# Interface substitutions in a minibinder for a bacterial protein

The target was a bacterial Regulator of ribonuclease activity B domain-containing protein.

Target sequence: MISLQSLHDLFENMRSAPQVDVSARLLWGYFFFGETSEPLELLAEELERLGYTVVRLELTDDEFSYVLHVELIEHHTPQSLFDRNSELEALAAVHEGISYDGMDVGPVS

Starting binder sequence: SLERRLRRKGVPLPARLTIRLEAEPGAGPGELIYVITVIARDPDGELIATIYFVFDRLENAERVVRELEALQ

Folding the sequences together gives this model.
Amino acid sequence: MISLQSLHDLFENMRSAPQVDVSARLLWGYFFFGETSEPLELLAEELERLGYTVVRLELTDDEFSYVLHVELIEHHTPQSLFDRNSELEALAAVHEGISYDGMDVGPVS
Amino acid sequence: SLERRLRRKGVPLPARLTIRLEAEPGAGPGELIYVITVIARDPDGELIATIYFVFDRLENAERVVRELEALQ
């Protein structure tokens, strides 16, 4: 799991980029990986009920894994993102063969 | 697809993408995290957006880099 210090560093980097306003609602994304699609399909349904949008659920380009990529427009601080990562990791852990790994961020279009 | 996600972040395609993958210190000794910085420019060279991806596992970061490179 990404440390709180690493998240603070990420936010400092984003503040130096003029096109990213960390105080605003941004388009945040979250990645889950699994060996098969069925546990990820169940997770995707649960995340949709929690308000996330499913961007994709598909085989990775190297065909070794399935990827579930979800997104949510929201505001974060380093602490709230750390807490969210803990929540998403715990949610993934309920399902066999799923890992939570990765996030992304950019402006809202 | 990742193309659709870039468009939702305000990056019209085709666009010029500069993709940088860097390893940074992680939570403990010898642990790393992987940060992808994507700088999107329009055909005139004007900066449109900066997008960040962060992963604990290199294999996942490399998957995203390959997907981004395939858009060019």
């Amino acid at each position: 799991m990404i440390s709180l210090q690493s998240l603070h560093d990420l936010f400092e980097n984003m503040r130096s980029a003029p096109q990213v306003d960390v105080s605003a609602r941004l388009l945040w994304g979250y990645f889950f990986f699994g060996e098969t699609s069925e546990p990820l399909e169940l997770l995707a349904e649960e995340l949709e009920r929690l308000g996330y949008t499913v961007v994709r659920l598909e085989l990775t380009d190297d065909e070794f894994s399935y990827v579930l990529h979800v997104e949510l427009i929201e505001h974060h601080t380093p602490q709230s993102l750390f807490d969210r990562n803990s929540e998403l990791e715990a949610l993934a852990a309920v399902h066999e063969g799923i890992s939570y790994d990765g996030m992304d961020v950019g402006p809202v279009s | 697809s990742l193309e659709r996600r870039l468009r939702r972040k305000g990056v019209p395609l085709p666009a010029r993408l500069t993709i940088r993958l860097e390893a940074e210190p992680g939570a403990g000794p010898g642990e790393l995290i992987y940060v992808i910085t994507v700088i999107a420019r329009d055909p005139d060279g004007e900066l449109i957006a900066t997008i960040y991806f962060v992963f604990d596992r290199l294999e996942n970061a490399e998957r995203v880099v390959r997907e981004l490179e395939a858009l060019q």

All structures and binding outcomes described here came from computational prediction, not measurement.

## The third strand and second helix

D56F+R66G+E67K was predicted to weaken binding greatly relative to the starting design, the initial template. In the loop after the binder's third strand, Phe56 spread across target Met1, Ile2 and Tyr100 to Met103, but lacked the aspartate's hydrogen bond to the Met1 backbone. In the second helix, Gly66 gave up salt bridges to target Asp61 and Asp62, while Lys67 paired with target Asp61 instead of Arg56. The added packing may not have offset the lost polar contacts.

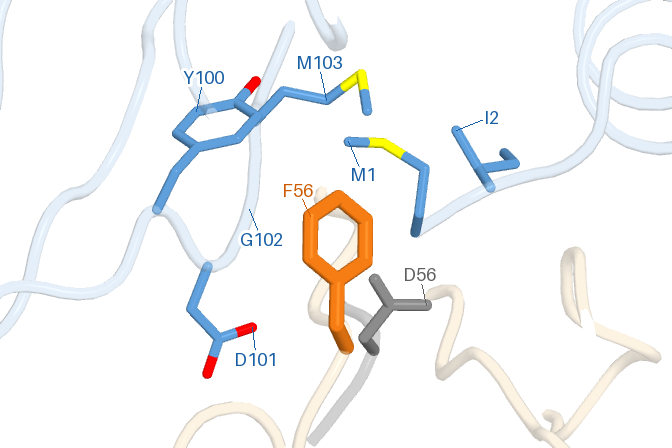
D56F beside target Met1, Ile2 and Tyr100 to Met103, with the old side chain gray, the new one orange and target residues blue. Throughout, dashed lines are the polar contacts of just the one model drawn; some don't hold up in repeat predictions, and the text doesn't count them.

F53Y+D56P+N60D left predicted binding about the same, and the template was retained. On the third strand, binder Tyr53 lay against target Phe31 and Asp104, as phenylalanine had. Pro56 lost the hydrogen bonds to target Met1 and Asp101, and Asp60, in the second helix, lost another to Asp101. Removing the negative charge at binder position 56, near that aspartate, may have compensated.

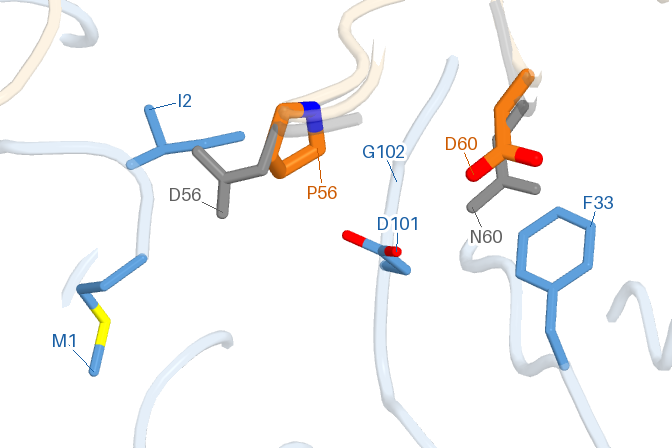
D56P and N60D with target Met1, Ile2, Phe33, Asp101 and Gly102.

R8L+F55W was computed to be strongly unfavorable. In the binder's first helix, Arg8 had formed a salt bridge with target Glu71 and a backbone hydrogen bond with Ser109; leucine only grazed these residues. Trp55, on the third strand, retained phenylalanine's contacts with target Phe31, Phe33, Asp101 and Gly102, but binder Phe53 lost Phe31. Both the missing charge and the larger ring were plausible causes.

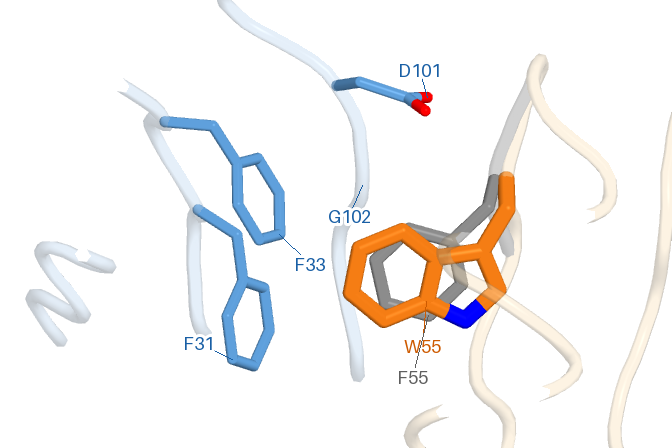
F55W against target Phe31, Phe33, Asp101 and Gly102.

With I51V+F53Y, the model indicated no appreciable change in binding. Like isoleucine, Val51 on the binder's third strand made only marginal contact with target Val105 and Gly106, so shortening it removed little. Tyr53 again preserved the packing against target Phe31 and Asp104, suggesting room for a hydroxyl group. Neither substitution was adopted.

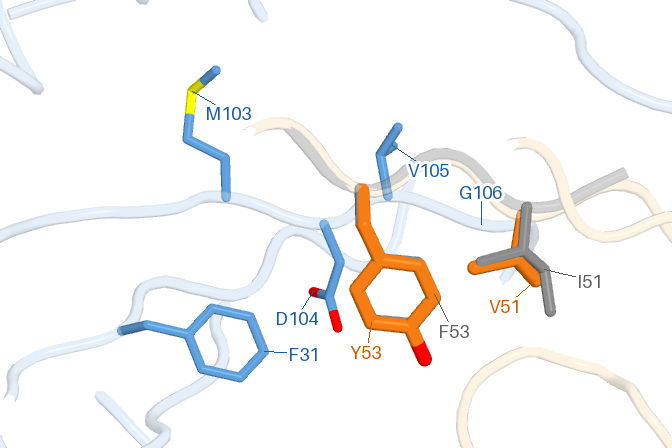
F53Y and I51V near target Phe31 and Met103 to Gly106.

The I48L+F55Y+E67Q variant was less likely to bind, by the model. Binder position 48, on the third strand, remained at the fringe of target Gln19. Tyr55 touched target Asp101 and Gly102 but no longer Phe31 or Phe33, perhaps because its hydroxyl suited that aromatic patch poorly. Gln67 replaced the salt bridge to target Arg56 with a hydrogen bond to Asp61, which could also have contributed.

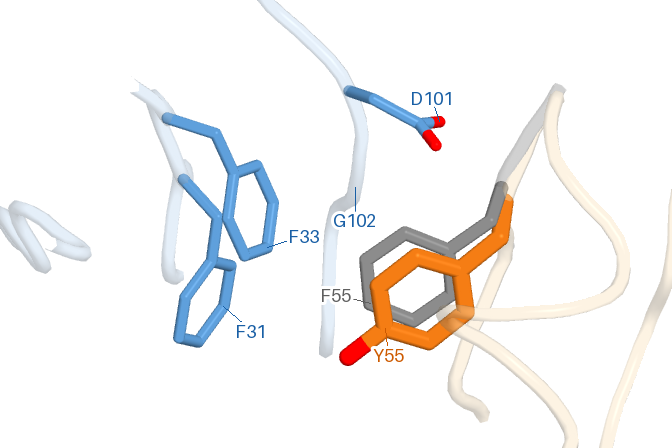
F55Y with target Phe31, Phe33, Asp101 and Gly102.

L47I+F53Y was computed to be neutral and was not carried forward. In the loop preceding the binder's third strand, Ile47 rested on target Pro18, whereas leucine had rested on Gln19. Tyr53 kept the usual contacts with target Phe31 and Asp104. The loop thus appeared to trade one small contact for a comparable one.

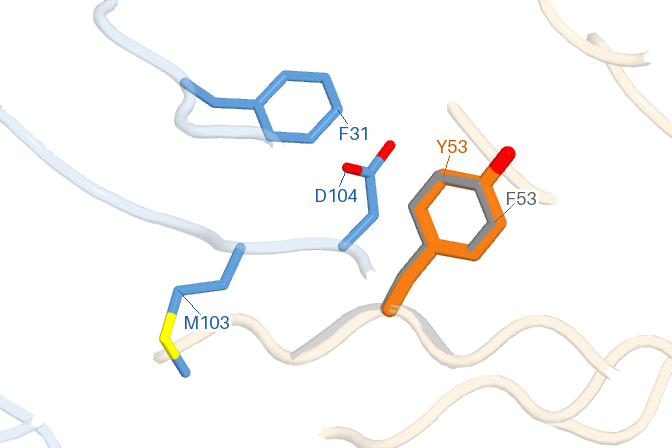
F53Y beside target Phe31, Met103 and Asp104.

## The paired strands and their flanks

R8K+A49S+T50Y was expected neither to help nor to hurt, so the template stood. Binder Lys8 preserved the salt bridge to target Glu71 and the backbone bond to Ser109, and added contact with Leu27, suggesting that either basic residue could serve. On the third strand, Ser49 largely lost alanine's contact with target Pro107, while Tyr50 reached Ala17 and Pro18, which threonine had not engaged firmly.

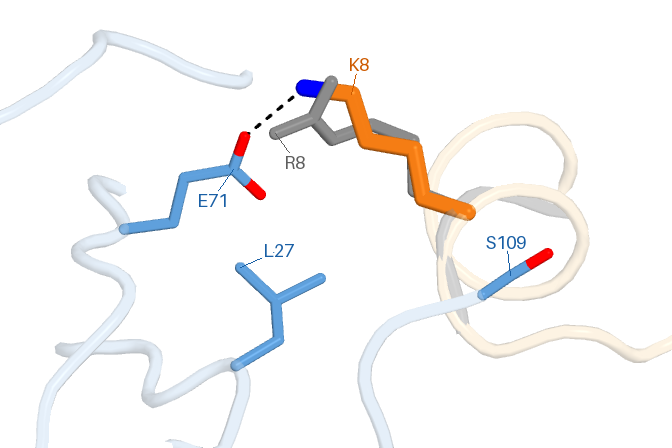
R8K with target Leu27, Glu71 and Ser109.

R7Y+F53N+V54L was predicted to bind more weakly. Binder position 7, in the first helix, had only brushed target Ser109, and tyrosine made no lasting contact. Asn53 stayed against target Asp104 but lost Phe31, consistent with a need for an aromatic ring. Next along the strand, Leu54 kept valine's contacts with target Ile2 and Leu10 and its backbone bond to Met103, but no longer packed against that methionine.

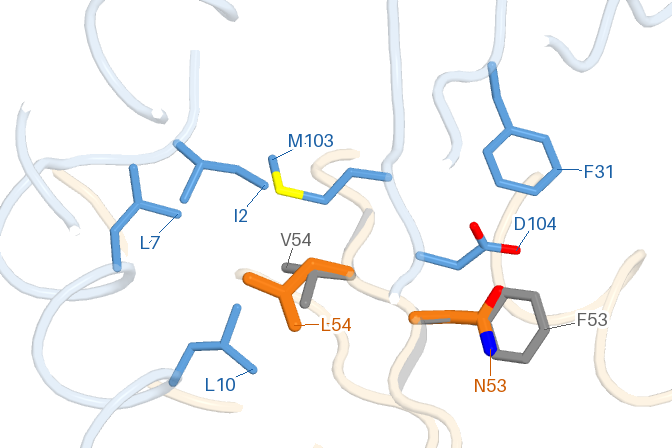
V54L and F53N among target Ile2, Leu7, Leu10, Phe31, Met103 and Asp104.

P25N+V54N was also expected to hurt binding. At the end of the binder's first strand, Asn25 lost the backbone hydrogen bond that proline had made with target Ser6. Asn54 maintained backbone pairing with target Met103 but lost contact with Leu10. Valine is both nonpolar and well suited to strands, which might explain why variants with asparagine or leucine there fared worse, although neither was tested alone.

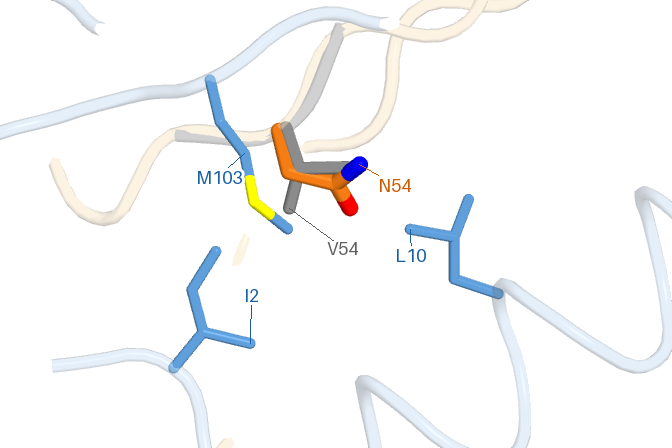
V54N beside target Ile2, Leu10 and Met103.

Y52F+F53Y+E67Y was predicted to strengthen binding and became the template. On the third strand, binder Phe52 kept tyrosine's contacts with target Leu10, Met14 and Val105, including the backbone bond to Val105, and added Asn13 and Ala17. Losing the hydroxyl may have let the ring settle against this largely nonpolar helical face. Tyr67 packed against target Arg56, replacing a salt bridge but also removing a negative charge near Glu58. Tyr53 kept the same partners and had featured in neutral variants, so positions 52 and 67 were the likelier contributors.

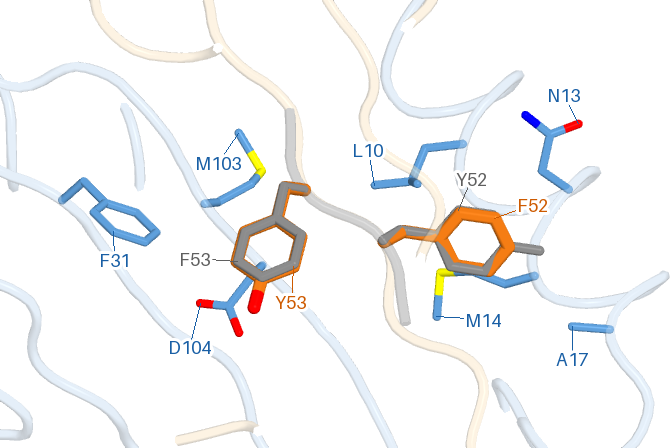
Y52F and F53Y with target Leu10, Asn13, Met14, Ala17, Phe31, Met103 and Asp104.

Against this new template, A49F+F55N was computed to be highly unfavorable. Binder Phe49 contacted target Pro107, as alanine had, gaining no partner for its bulk. Asn55 retained only target Asp101, losing Phe31, Phe33 and Gly102. The binder shifted on the target, and its Asp56 lost the backbone bond to target Asp101. The ring at position 55 may therefore have helped to anchor the strand, though Phe49 could also have displaced it.

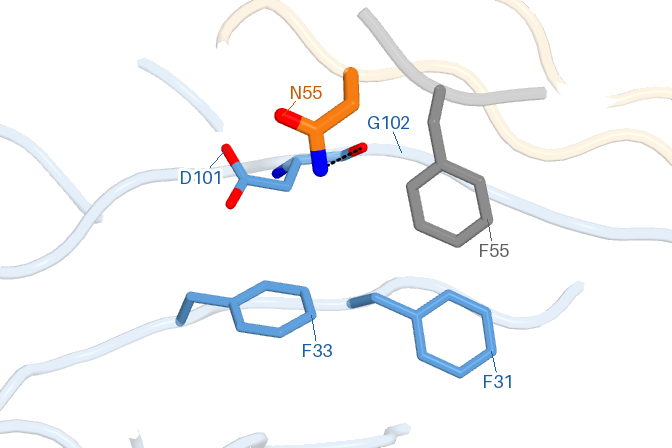
F55N near target Phe31, Phe33, Asp101 and Gly102.

I33Y+R57Y made little difference to predicted binding and was set aside. On the binder's second strand, Tyr33 packed against target Ser6, which isoleucine had scarcely reached. In the loop after the third strand, Tyr57 reproduced arginine's packing and backbone hydrogen bond with target Asp101. Because that bond used the main chain, it probably did not require a positive side chain.

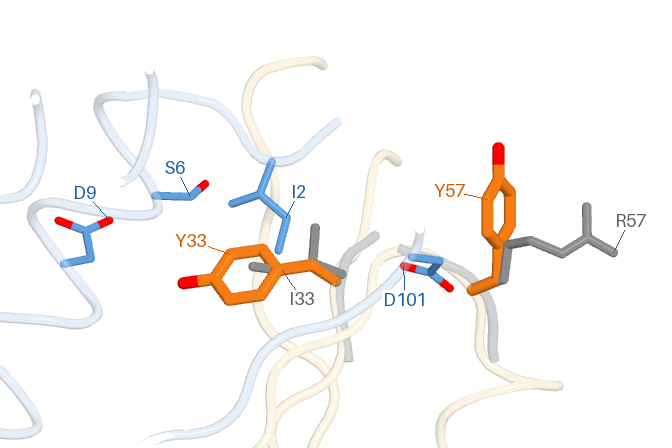
I33Y and R57Y with target Ile2, Ser6, Asp9 and Asp101.

## The first helix and peripheral contacts

K9M+R16E was computed to be favorable, and both substitutions entered the template. Binder Lys9, in the first helix, had formed a salt bridge with target Asp104 in the starting design, but in the preceding template it only skimmed Pro107 and Ser109. Met9 packed against target Leu27, Gly106 and Pro107, a surface suited to a flexible nonpolar chain. Binder Arg5 gained a salt bridge to target Glu71, and binder Ser1 and Arg8 gained backbone bonds to target Val55 and Ser109, respectively. Position 16, on the first strand, had no stable target contact before or after, although an indirect effect remained possible.

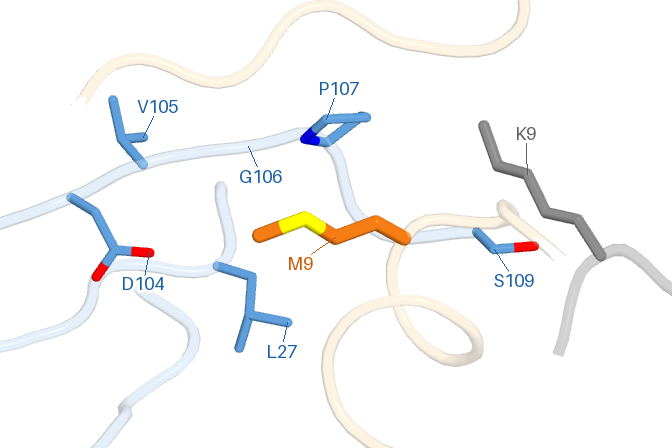
K9M, with the old binder overlaid on the new pose, beside target Leu27, Asp104 to Pro107 and Ser109.

R8E+T50M was predicted to weaken binding relative to the updated template. Binder Glu8 lost all of arginine's contacts, with target Leu27, Glu71 and Ser109, plausibly through repulsion by Glu71. Met50 extended threonine's contact with target Ala17 to Pro18 and Gln19, without rescuing the variant. Together with the leucine and lysine variants, this suggested a preference for positive charge at binder position 8.

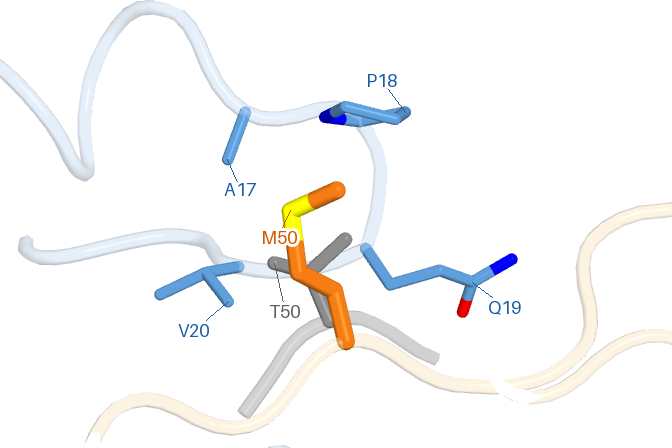
T50M against target Ala17, Pro18, Gln19 and Val20.

By the model, L2V+R5K+I33M was far less likely to bind. In the binder's first helix, Lys5 retained the salt bridges to target Glu71 and Asp104, but lost arginine's hydrogen bond to the Leu27 backbone and its packing on Leu27, Val55 and His69. Val2 lost a slight contact with target Val55, whereas Met33 gained firmer contact with target Ile2 and Ser6. Charge alone appeared insufficient at position 5, where arginine's flat guanidinium group could both pack and donate several hydrogen bonds.

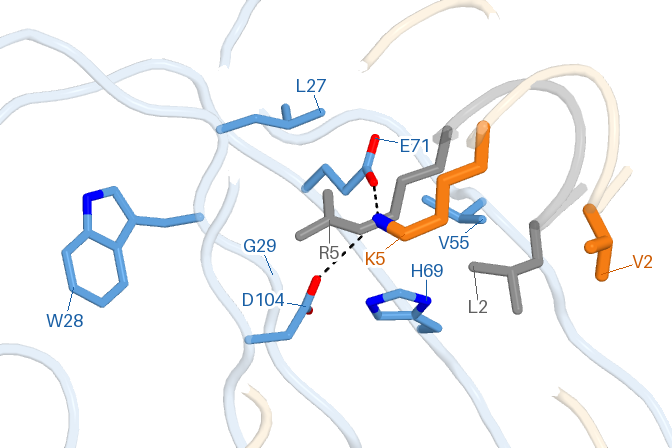
R5K and L2V with target Leu27, Trp28, Gly29, Val55, His69, Glu71 and Asp104.

R5Q+L47F+F52T was expected to hurt binding. Binder Gln5 still touched target Leu27 and hydrogen-bonded to the Pro107 backbone, but being neutral it formed no salt bridges. Thr52 kept its backbone bond to target Val105 while losing the ring's contacts with Leu10, Asn13, Met14 and Ala17. Phe47 packed on target Gln19 instead of Pro18 and lost a backbone bond to Gln19. The losses at positions 5 and 52 seemed the most consequential, but could not be separated.

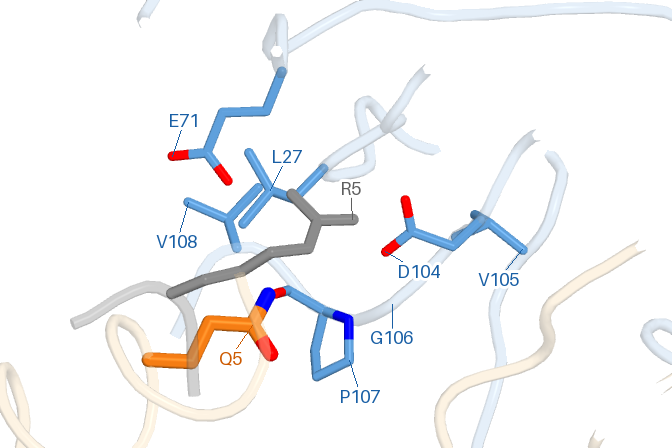
R5Q near target Leu27, Glu71 and Asp104 to Val108.

A27R+D56E+R63K was predicted to bind about as tightly as the template and was not adopted. Binder Arg27, in a loop where alanine had grazed target Ser3, hydrogen-bonded to the Met1 backbone. Glu56 retained aspartate's hydrogen bonds and added packing on target Met1 and Ile2, but brought its charge near Asp101. In the second helix, Lys63 stayed on target Thr60 and exchanged a salt bridge with Asp62 for a hydrogen bond with Ser65. These gains and losses apparently balanced.

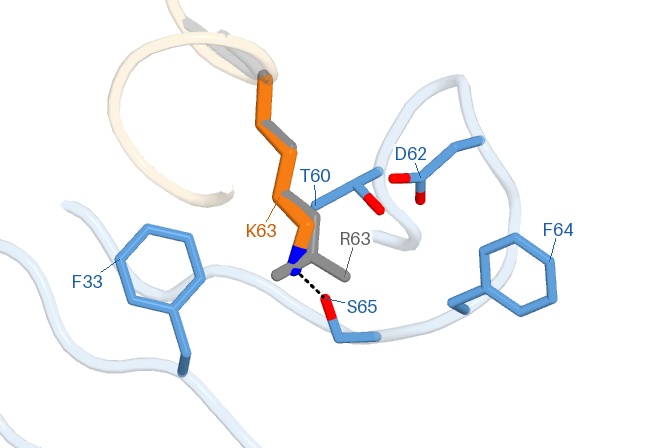
R63K with target Phe33, Thr60, Asp62, Phe64 and Ser65.

## The resulting interface

The best design carried K9M+R16E+Y52F+F53Y+E67Y. It was predicted to bind much more tightly than the starting design, with a confidently modelled interface.

Final binder sequence: SLERRLRRMGVPLPAELTIRLEAEPGAGPGELIYVITVIARDPDGELIATIFYVFDRLENAERVVRYLEALQ

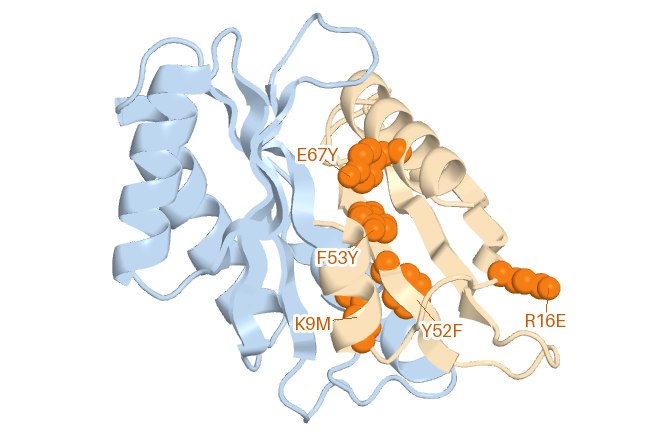
The final complex, with the target pale blue, the binder pale orange and side chains differing from the start shown as orange spheres.

Because substitutions were always combined, preferences at single positions remained inferences. The predictions favored a binder strand paired through its backbone with target Met103 and Val105, and bearing mostly nonpolar side chains. These were Phe52 against the target helix from Leu10 to Ala17, phenylalanine or tyrosine at position 53 over target Phe31, Val54 against target Ile2 and Leu10, and Phe55 on target Phe31 and Phe33. Every variant that replaced Val54 or Phe55, or put a small polar residue at 52 or 53, was computed to be unfavorable.

In the binder's first helix, the predictions favored arginine specifically at position 5, reaching target Glu71 and Asp104, a basic residue at position 8 for Glu71, and methionine at position 9 against target Leu27 and Pro107. In the second helix, they favored Tyr67 on target Arg56, with Arg66 retained opposite target Asp61 and Asp62. Binder positions 47, 50, 51, 56, 57 and 63 each tolerated some change, but extra contacts at the margins brought no predicted gain. The changes to avoid, by the model, were those that removed positive charge facing target Glu71 or stripped aromatic packing from the paired strand.